The target is a GDSL-type esterase/lipase family protein from Bacillaceae, possibly a single domain of it.

Target sequence: MKVICFGDSITARYEGLTRPMLTEKLKYKLSIQTEIINAGVFGNNTIQALLRIEEDVLKHQPDFVTVLFGANDAAQHKMVPIDEFEKNIYKIVNLISPTRTILLTTAPIDEALQCNRTNALLNEYGDCIRRVAKLTKCHLIDFFFYFDRDQI

Starting minibinder: MREELSEEEREQLLLLLAAIVVEFFEKYGGKKKKKKGKFEELIDFLDLSDEERKKLLDLMEEIYDESQ

Predicted starting complex, target first:
């Protein structure tokens, strides 16, 4: 099975390893025969994602693609307007194919450690992802909802 | 036309979903210990048959126990 993890800094960061942590950890949880490619790029929003999706994702003909964007799109210095963000996520899902796409919402951030975005705004962008998943019937894992326990 | 997954591809999807859920639970679950209801909440957003749901929960539990 060939899997591509398509995303931003959350996907790309090393976190103390010599390689990106997310995809290394997934390799160890899956069989050694699973090919996992990290297509994370620091600072990317969905406009930048669409510019590289052919080269970094589609030409590789992956069996499945994880899609994790929104943190930069919701950030003041890299903002993508929310209606454009929703259209971009929809386009990404359809370029890959809904049955092969795993959409992820961004987990809540620690607002004490940064001021570029709020969890309230991040969840509004999460609603776009939820709507796209419902419309396209791609697979959704809603990490924002799952880890936002203390809000209600 | 939307292309359907083969049975083998559906089995691979379940294994991948289980690995993703466990990885993020380990990373973002913090000081909280495993709770069986947590995995069930996550998969409520997936369009799964009752059989696939049970397989996914079993896979998530197995992967989680092995990574401890």
């Amino acid at each position: 099975m060939k899997v591509i993890c398509f995303g931003d800094s959350i996907t790309a960061r090393y976190e103390g390893l010599t390689r990106p942590m997310l995809t290394e950890k997934l390799k160890y949880k899956l069989s050694i025969q699973t090919e996992i490619i990290n297509a994370g790029v620091f600072g990317n929003n969905t406009i930048q994602a669409l510019l590289r999706i052919e080269e970094d994702v589609l030409k590789h003909q992956p069996d499945f693609v994880t899609v994790l964007f929104g943190a930069n799109d919701a950030a003041q210095h890299k903002m993508v307007p929310i209606d454009e963000f929703e259209k971009n996520i929809y386009k990404i899902v359809n370029l890959i194919s809904p049955t092969r796409t795993i959409l992820l919402t961004t987990a809540p951030i620690d607002e004490a450690l940064q001021c570029n975005r709020t969890n309230a705004l991040l969840n509004e962008y999460g609603d776009c992802i939820r709507r796209v998943a419902k419309l396209t019937k791609c697979h959704l894992i809603d990490f924002f909802f799952y880890f936002d326990r203390d809000q209600i | 036309m939307r292309e359907e997954l083969s049975e083998e591809e559906r089995e691979q999807l379940l294994l991948l979903l289980a690995a993703i859920v466990v990885e993020f639970f380990e990373k973002y679950g913090g000081k909280k210990k495993k709770k069986k209801g947590k995995f069930e909440e996550l998969i409520d957003f997936l369009d799964l048959s009752d059989e696939e749901r049970k397989k996914l929960l079993d896979l998530m539990e197995e992967i989680y126990d092995e990574s401890q």

Every structure and every effect on binding described here is a computational prediction, not a measurement.

## Variant 1

The binder mutations are arginine 2 to leucine and leucine 15 to aspartate. Arg2 grazes target Thr99 and Lys137, and Leu15, in the first helix, rests on target Leu30. With these changes, the complex is predicted to form about as readily, and the starting design remains the current lead.

Leu2 meets target Pro98, Asp15 nearly loses Leu30, and binder Lys38 gains a salt bridge to target Asp150. Small gains and losses may cancel.

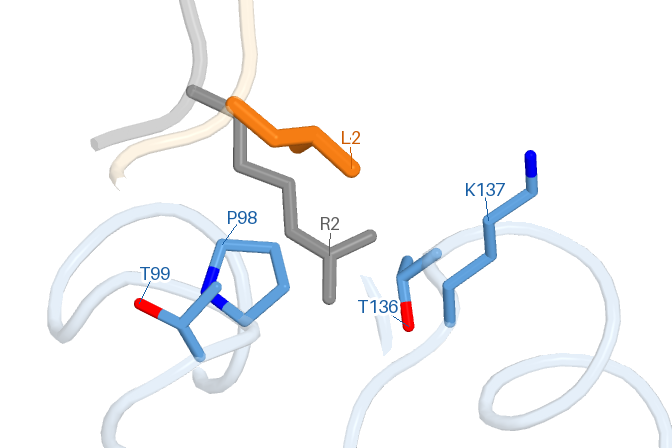
Arginine 2 to leucine, with the old side chain gray, the new one orange, and target Pro98, Thr99, Thr136 and Lys137 blue. In every panel, a dashed line is a polar contact in that particular model; only those that persist from model to model count as bonds in the text.

## Variant 2

Consider leucine 5 to methionine, tyrosine 28 to phenylalanine and phenylalanine 45 to isoleucine. On the target, Leu5 touches Phe64, Thr99 and Arg100, Tyr28 hydrogen-bonds to Arg13, and Phe45 covers Leu140, Asp142 and Phe145. The set hurts predicted binding.

Met5 keeps only Phe64, Phe28 lacks the hydroxyl for Arg13, and Ile45 trades Phe145 for target Ile141. Any of these could contribute.

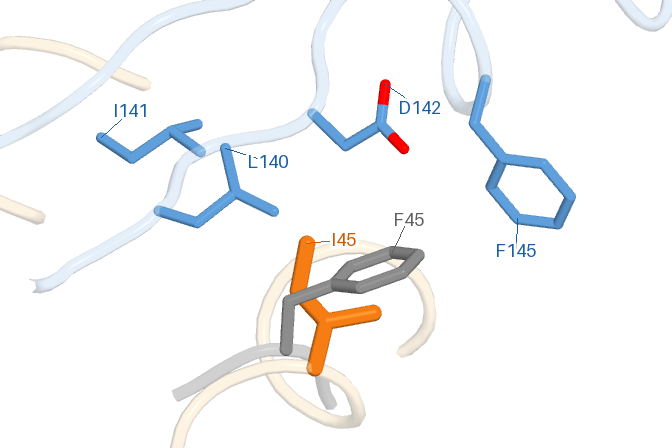
Phenylalanine 45 to isoleucine beside target Leu140, Ile141, Asp142 and Phe145.

## Variant 3

This entry covers arginine 2 to histidine, leucine 16 to tyrosine and lysine 38 to isoleucine. Arg2 is peripheral, Leu16 nestles against target Val3, Phe64 and Ile102, and Lys38 lies on target Tyr146. Relative to the current lead, modelled binding deteriorates sharply.

The binder cannot be placed reliably. One possibility is that tyrosine is too bulky for the hydrophobic site of Leu16.

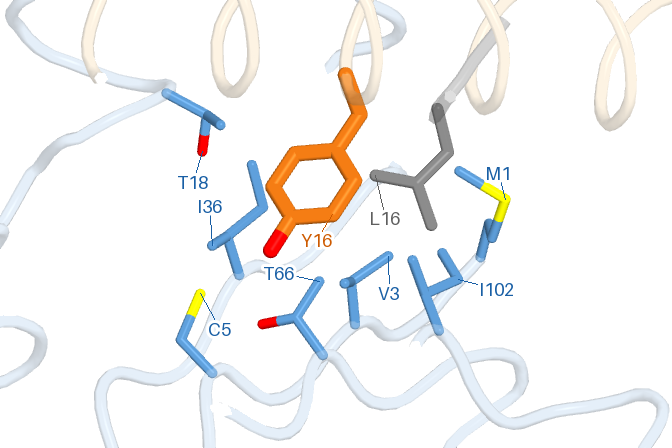
Leucine 16 to tyrosine, with target residues including Val3, Thr66 and Ile102.

## Variant 4

Glutamate 9 to valine accompanies phenylalanine 24 to arginine. Glu9 forms a salt bridge with target Arg100, and Phe24 sits among target Leu22, Leu68 and Phe143. Against the target, the variant shows a large loss in predicted affinity.

No dependable arrangement emerges. Removing a salt bridge and putting a charge in a hydrophobic patch are both plausible causes.

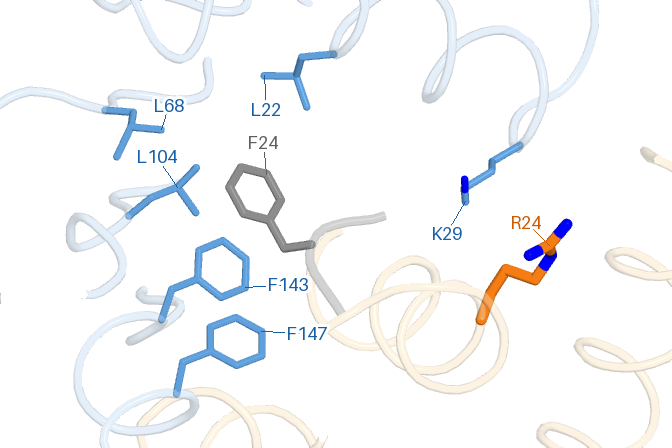
Phenylalanine 24 to arginine, laid onto the earlier pose among target Leu22, Leu68, Leu104 and Phe143.

## Variant 5

This mutant has isoleucine 20 to valine, valine 22 to methionine and isoleucine 63 to valine. Ile20 contacts target Ile102, Ile141 and Phe143, while the other two touch target Lys29. Computed binding is diminished.

Val20 keeps Ile141 but otherwise shifts to target Leu26 and Leu104. Met22 only skims Lys29, which Val63 retains. Binder Glu23 and Leu42 also lose packing, suggesting a looser fit.

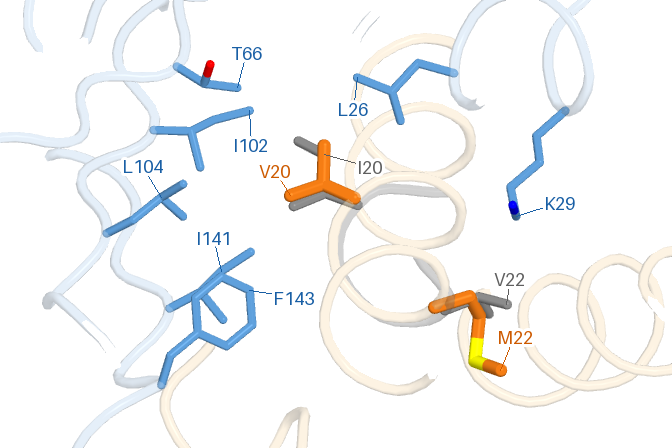
Isoleucine 20 to valine and valine 22 to methionine near target Leu26, Lys29, Ile102 and Ile141.

## Variant 6

Methionine 1 to serine and glutamate 4 to aspartate alter the binder's opening loop, where neither old residue holds a steady target contact. With both, the complex is expected to form more readily, and this variant becomes the current lead.

Ser1 stays free and Asp4 brushes target Thr99. Farther off, binder Ala19 reaches target Lys29, and binder Lys32 pairs with target Asp150. The local contacts do not explain the gain.

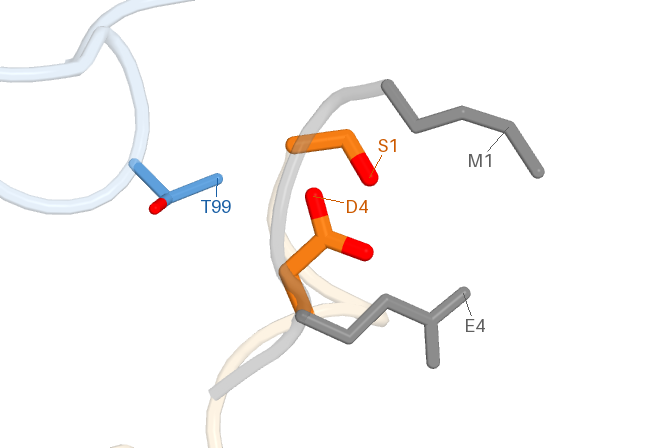
Glutamate 4 to aspartate and methionine 1 to serine, with target Thr99.

## Variant 7

Take lysine 31 to leucine, lysine 38 to threonine and phenylalanine 45 to aspartate. Lys31 has no steady partner, Lys38 makes a backbone hydrogen bond to target Tyr146, and Phe45 lies against target Asp142 and Phe145. Together they help predicted binding, and all three carry forward into the current lead.

Leu31 remains unengaged, Thr38 leans on Tyr146, and Asp45 touches target Leu140, close to the like charge of Asp142. Binder Phe24 adds target Leu104, which may help, but the contacts offer no clear explanation.

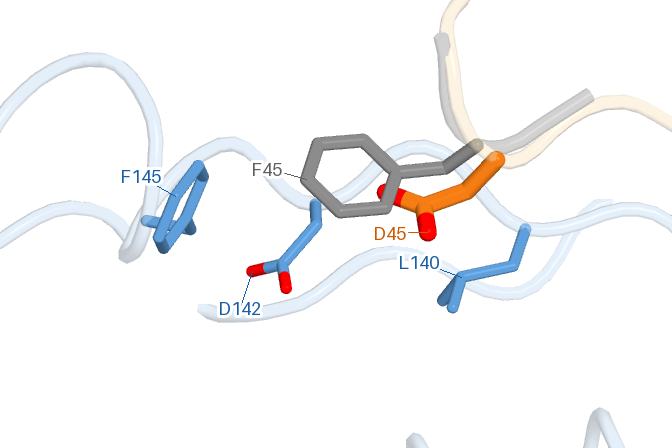
Phenylalanine 45 to aspartate beside target Leu140, Asp142 and Phe145.

## Variant 8

The entry is leucine 5 to tryptophan, tyrosine 28 to histidine and glutamate 41 to aspartate. On the target, Leu5 touches Phe64, Thr99 and Arg100, Tyr28 meets Ala107 and Phe147, and Glu41 engages Tyr146 and Arg149. Against the current lead, predicted binding deteriorates greatly.

The binder shifts, with Trp5 on target Met1, Asp63 and Phe64. His28 adds target Ile10, and Asp41 keeps only the Arg149 salt bridge. The large indole may displace the opening loop.

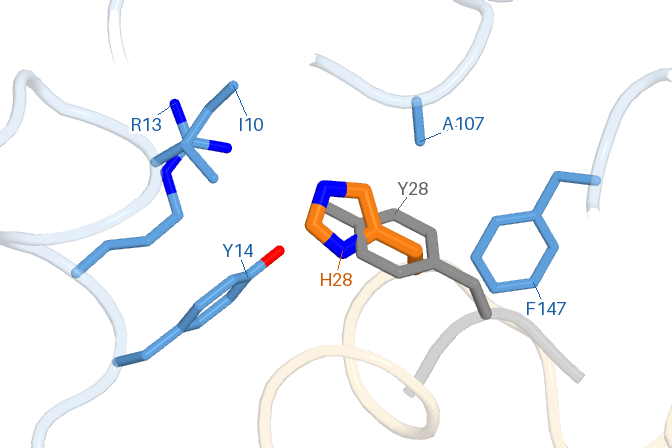
Tyrosine 28 to histidine near target Ile10, Arg13, Ala107 and Phe147.

## Variant 9

Leucine 15 to aspartate returns, with leucine 17 to methionine. These leucines contact target Leu30 and Ile102, respectively. The computed result is a large loss in affinity.

The binder finds no trustworthy placement. Asp15 is tolerated in variant 1, so Met17, the pairing or the changed background may be responsible.

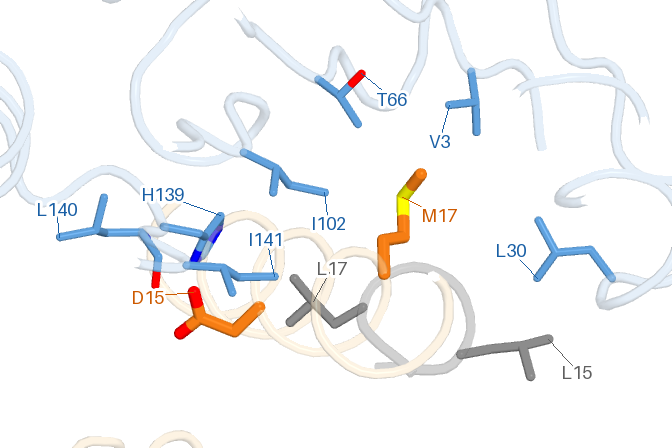
Leucine 17 to methionine and leucine 15 to aspartate, laid onto the earlier pose near target Leu30, Ile102 and Ile141.

## Variant 10

This mutant carries arginine 10 to asparagine, valine 21 to isoleucine and glutamate 23 to arginine. Arg10 skims target His139, Val21 sits on target Ile141, and Glu23 forms a salt bridge with target Lys29 beside Lys25. Predicted binding is severely diminished.

The new contacts are too uncertain to read. Arg23 would face repelling lysines, and Ile21 might crowd its site.

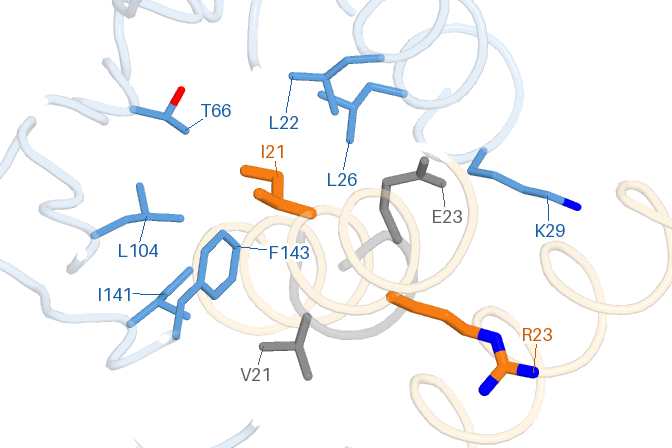
Glutamate 23 to arginine and valine 21 to isoleucine, with target Leu26, Lys29, Ile141 and Phe143.

## Variant 11

Arginine 2 to leucine now joins leucine 17 to methionine. In the current lead, Arg2 hydrogen-bonds to the target's Pro62 backbone and, through its own backbone, to Arg100, while Leu17 touches target Ile102. With this pair, the complex is predicted to form less readily.

Leu2 only grazes target His139, and Met17 sits loosely by target Ile102, His139 and Ile141. Unlike in variant 1, Arg2 has hydrogen bonds to lose here, although the flexible methionine may share the blame.

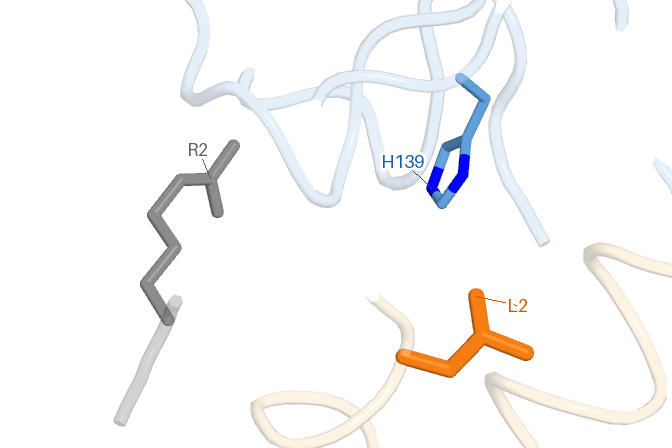
Arginine 2 to leucine near target His139, with the old binder laid onto the new pose.

## Variant 12

Consider leucine 13 to valine and lysine 27 to methionine. Leu13 spans target Phe64, Ile102 and His139, and Lys27 pairs with target Glu15. The mutations hurt modelled binding.

Val13 falls short of Ile102, Met27 gives up the salt bridge, and binder Arg2 loses its hydrogen bonds. Both reach and charge may matter.

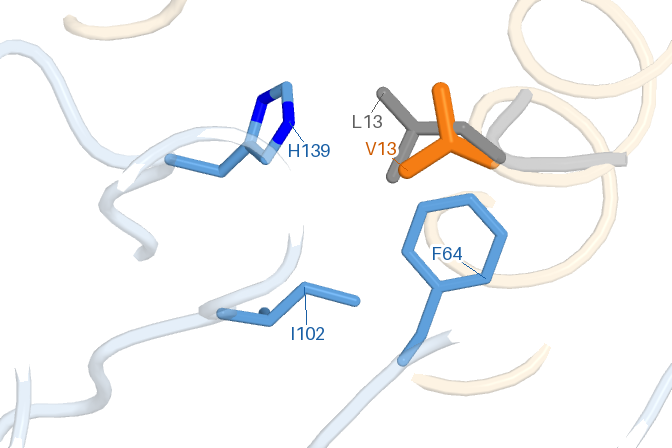
Leucine 13 to valine beside target Phe64, Ile102 and His139.

## Variant 13

This entry pairs leucine 15 to proline with leucine 16 to alanine. Leu15 rests on target Leu30, and Leu16 on target Val3, Phe64 and Ile102. Computed binding falls far below that of the current lead.

The binder moves, with Pro15 still on Leu30 but Ala16 hardly reaching the target. Proline probably strains the helix, while alanine leaves hydrophobic space unfilled.

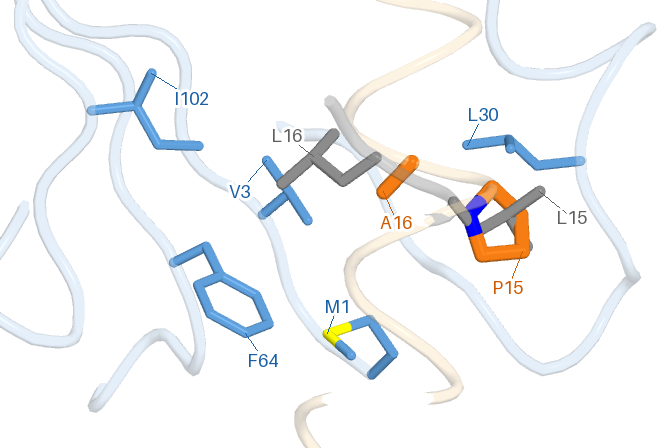
Leucine 16 to alanine and leucine 15 to proline near target Val3, Leu30, Phe64 and Ile102.

## Variant 14

The mutations are glutamate 9 to tyrosine, glutamate 41 to aspartate and isoleucine 63 to valine. The glutamates pair with target Arg100 and Arg149, respectively, and Ile63 touches target Lys29. The variant shows a large loss in expected affinity.

Asp41 and Val63 keep their partners. Tyr9 lies against target Asp63 and Phe64 and hydrogen-bonds to Arg100, while binder Arg2 and Glu3 lose hydrogen bonds. The ring may be a poor substitute for a charge here.

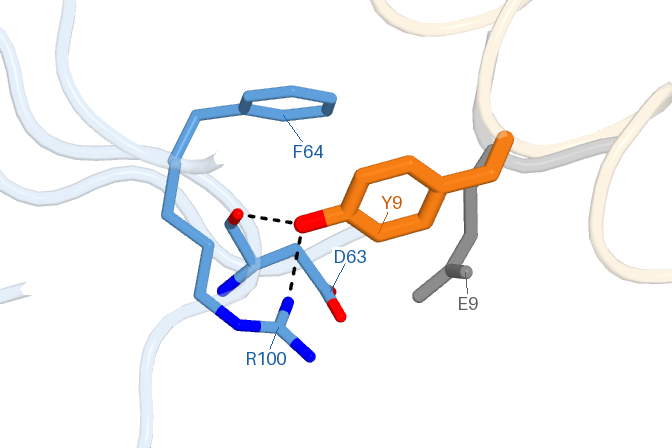
Glutamate 9 to tyrosine beside target Asp63, Phe64 and Arg100.

## Variant 15

This mutant has glutamate 9 to aspartate and isoleucine 63 to glutamate, at positions contacting target Arg100 and Lys29, respectively. Predicted binding is greatly diminished.

Asp9 retains the salt bridge, yet binder Arg2 loses its hold, and Glu63 scarcely reaches Lys29. Complementary charge seems insufficient: length at position 9 or hydrophobic contact at 63 may also count.

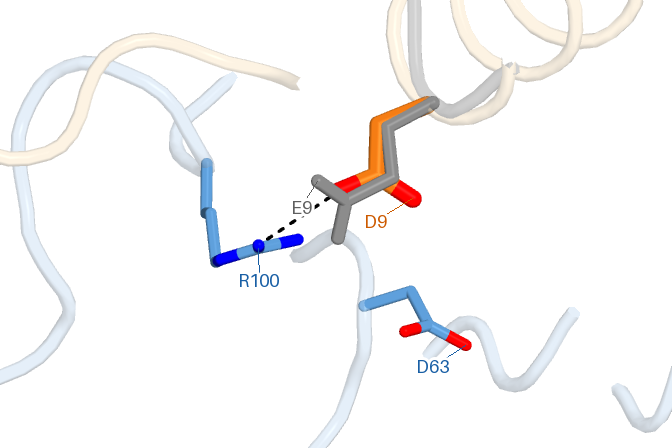
Glutamate 9 to aspartate beside target Asp63 and Arg100.

## Variant 16

The changes are phenylalanine 24 to isoleucine, glutamate 41 to arginine and leucine 46 to valine. On the target, Phe24 contacts Leu22, Leu68, Leu104 and Phe143, Glu41 pairs with Arg149, and Leu46 touches His139. With these, the complex is expected to form far less readily.

Ile24 keeps only Phe143, Arg41 switches to target Asp150, and Val46 leaves His139. Losing the aromatic ring's reach is a likely contributor.

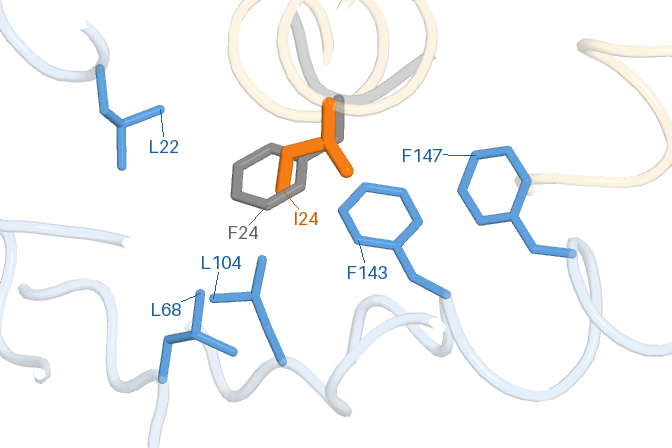
Phenylalanine 24 to isoleucine among target Leu22, Leu68, Leu104 and Phe143.

## Variant 17

Take arginine 10 to valine and valine 21 to leucine. Arg10 lightly contacts target His139, and Val21 rests on target Ile141. The pair badly hurts predicted binding.

No reliable complex results. Variant 10 also replaces Arg10 and enlarges Val21, so crowding at 21 cannot be separated from some role of the arginine.

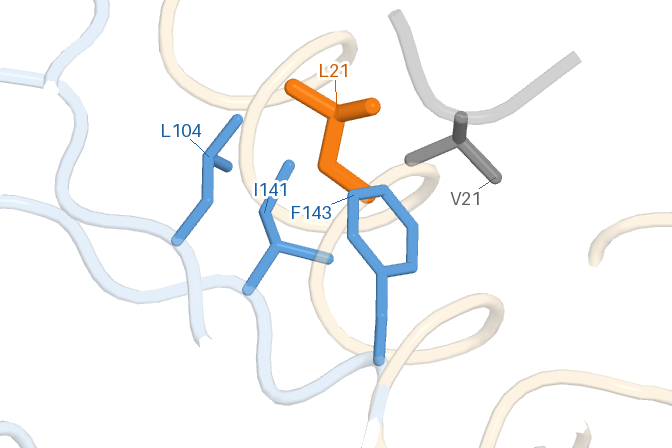
Valine 21 to leucine, laid onto the earlier pose near target Leu104, Ile141 and Phe143.

## Variant 18

This entry covers leucine 13 to alanine, lysine 27 to isoleucine and glycine 37 to glutamate. Leu13 touches target Phe64, Ile102 and His139, Lys27 pairs with target Glu15, and Gly37 has no steady partner. Relative to the current lead, modelled binding deteriorates steeply.

Ala13 keeps only Phe64, Ile27 moves to target Met21, and Glu37 stays free. The drop exceeds that of variant 12, consistent with further shrinking position 13, though replacing a loop glycine could also cost.

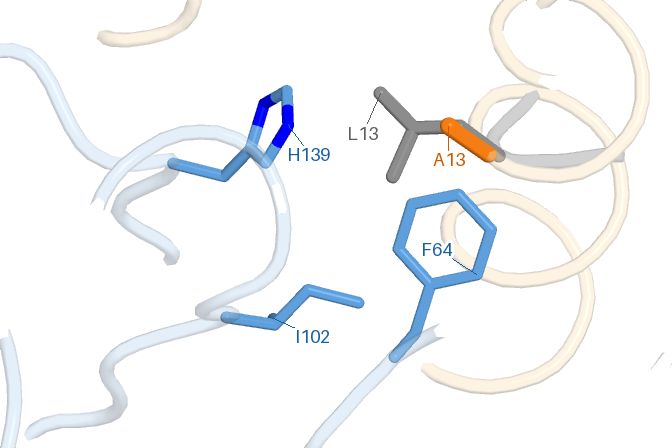
Leucine 13 to alanine beside target Phe64, Ile102 and His139.

## The resulting design

Variant 7 is predicted to be best overall, carrying Ser1, Asp4, Leu31, Thr38 and Asp45.

Final sequence: SREDLSEEEREQLLLLLAAIVVEFFEKYGGLKKKKKGTFEELIDDLDLSDEERKKLLDLMEEIYDESQ

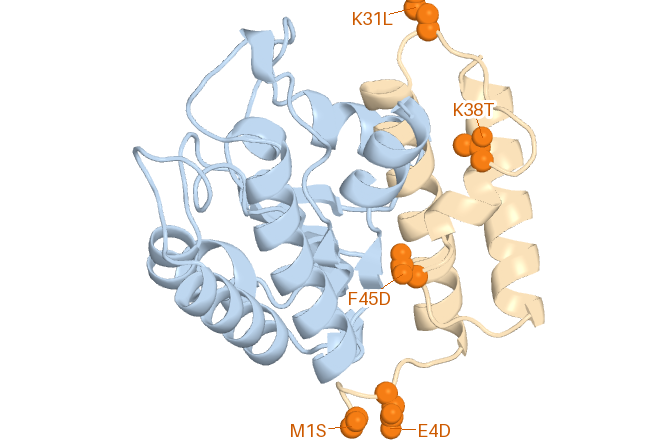
The whole final complex, with the target pale blue, the binder pale orange and side chains that differ from the start as orange spheres.

## What the target wants

The predictions favor a first helix with a closely fitted hydrophobic face. Binder Leu13, Leu16 and Leu17 cover the target strands around Phe64 and Ile102, Ile20 and Val21 meet target Phe143 and Ile141, and Phe24 reaches target Leu22, Leu68 and Leu104.

Around that face, they favor long charged side chains, pairing binder Glu9 with target Arg100, Glu23 and Glu26 with target Lys29, Lys27 with target Glu15, and Glu41 with target Arg149. Binder Arg2 and Leu5 appear to secure the opening loop, while Leu42, Leu46 and Ile63 add hydrophobic contact.

The predicted gains come from changes outside the first helix. Because every variant combines mutations, lessons about single positions remain inferences. With that caution, the predictions argue against shrinking binder Leu13, resizing Leu16, putting methionine at 17, enlarging Val21, replacing the Phe24 ring, inserting proline into the helix, or removing the flanking salt bridges.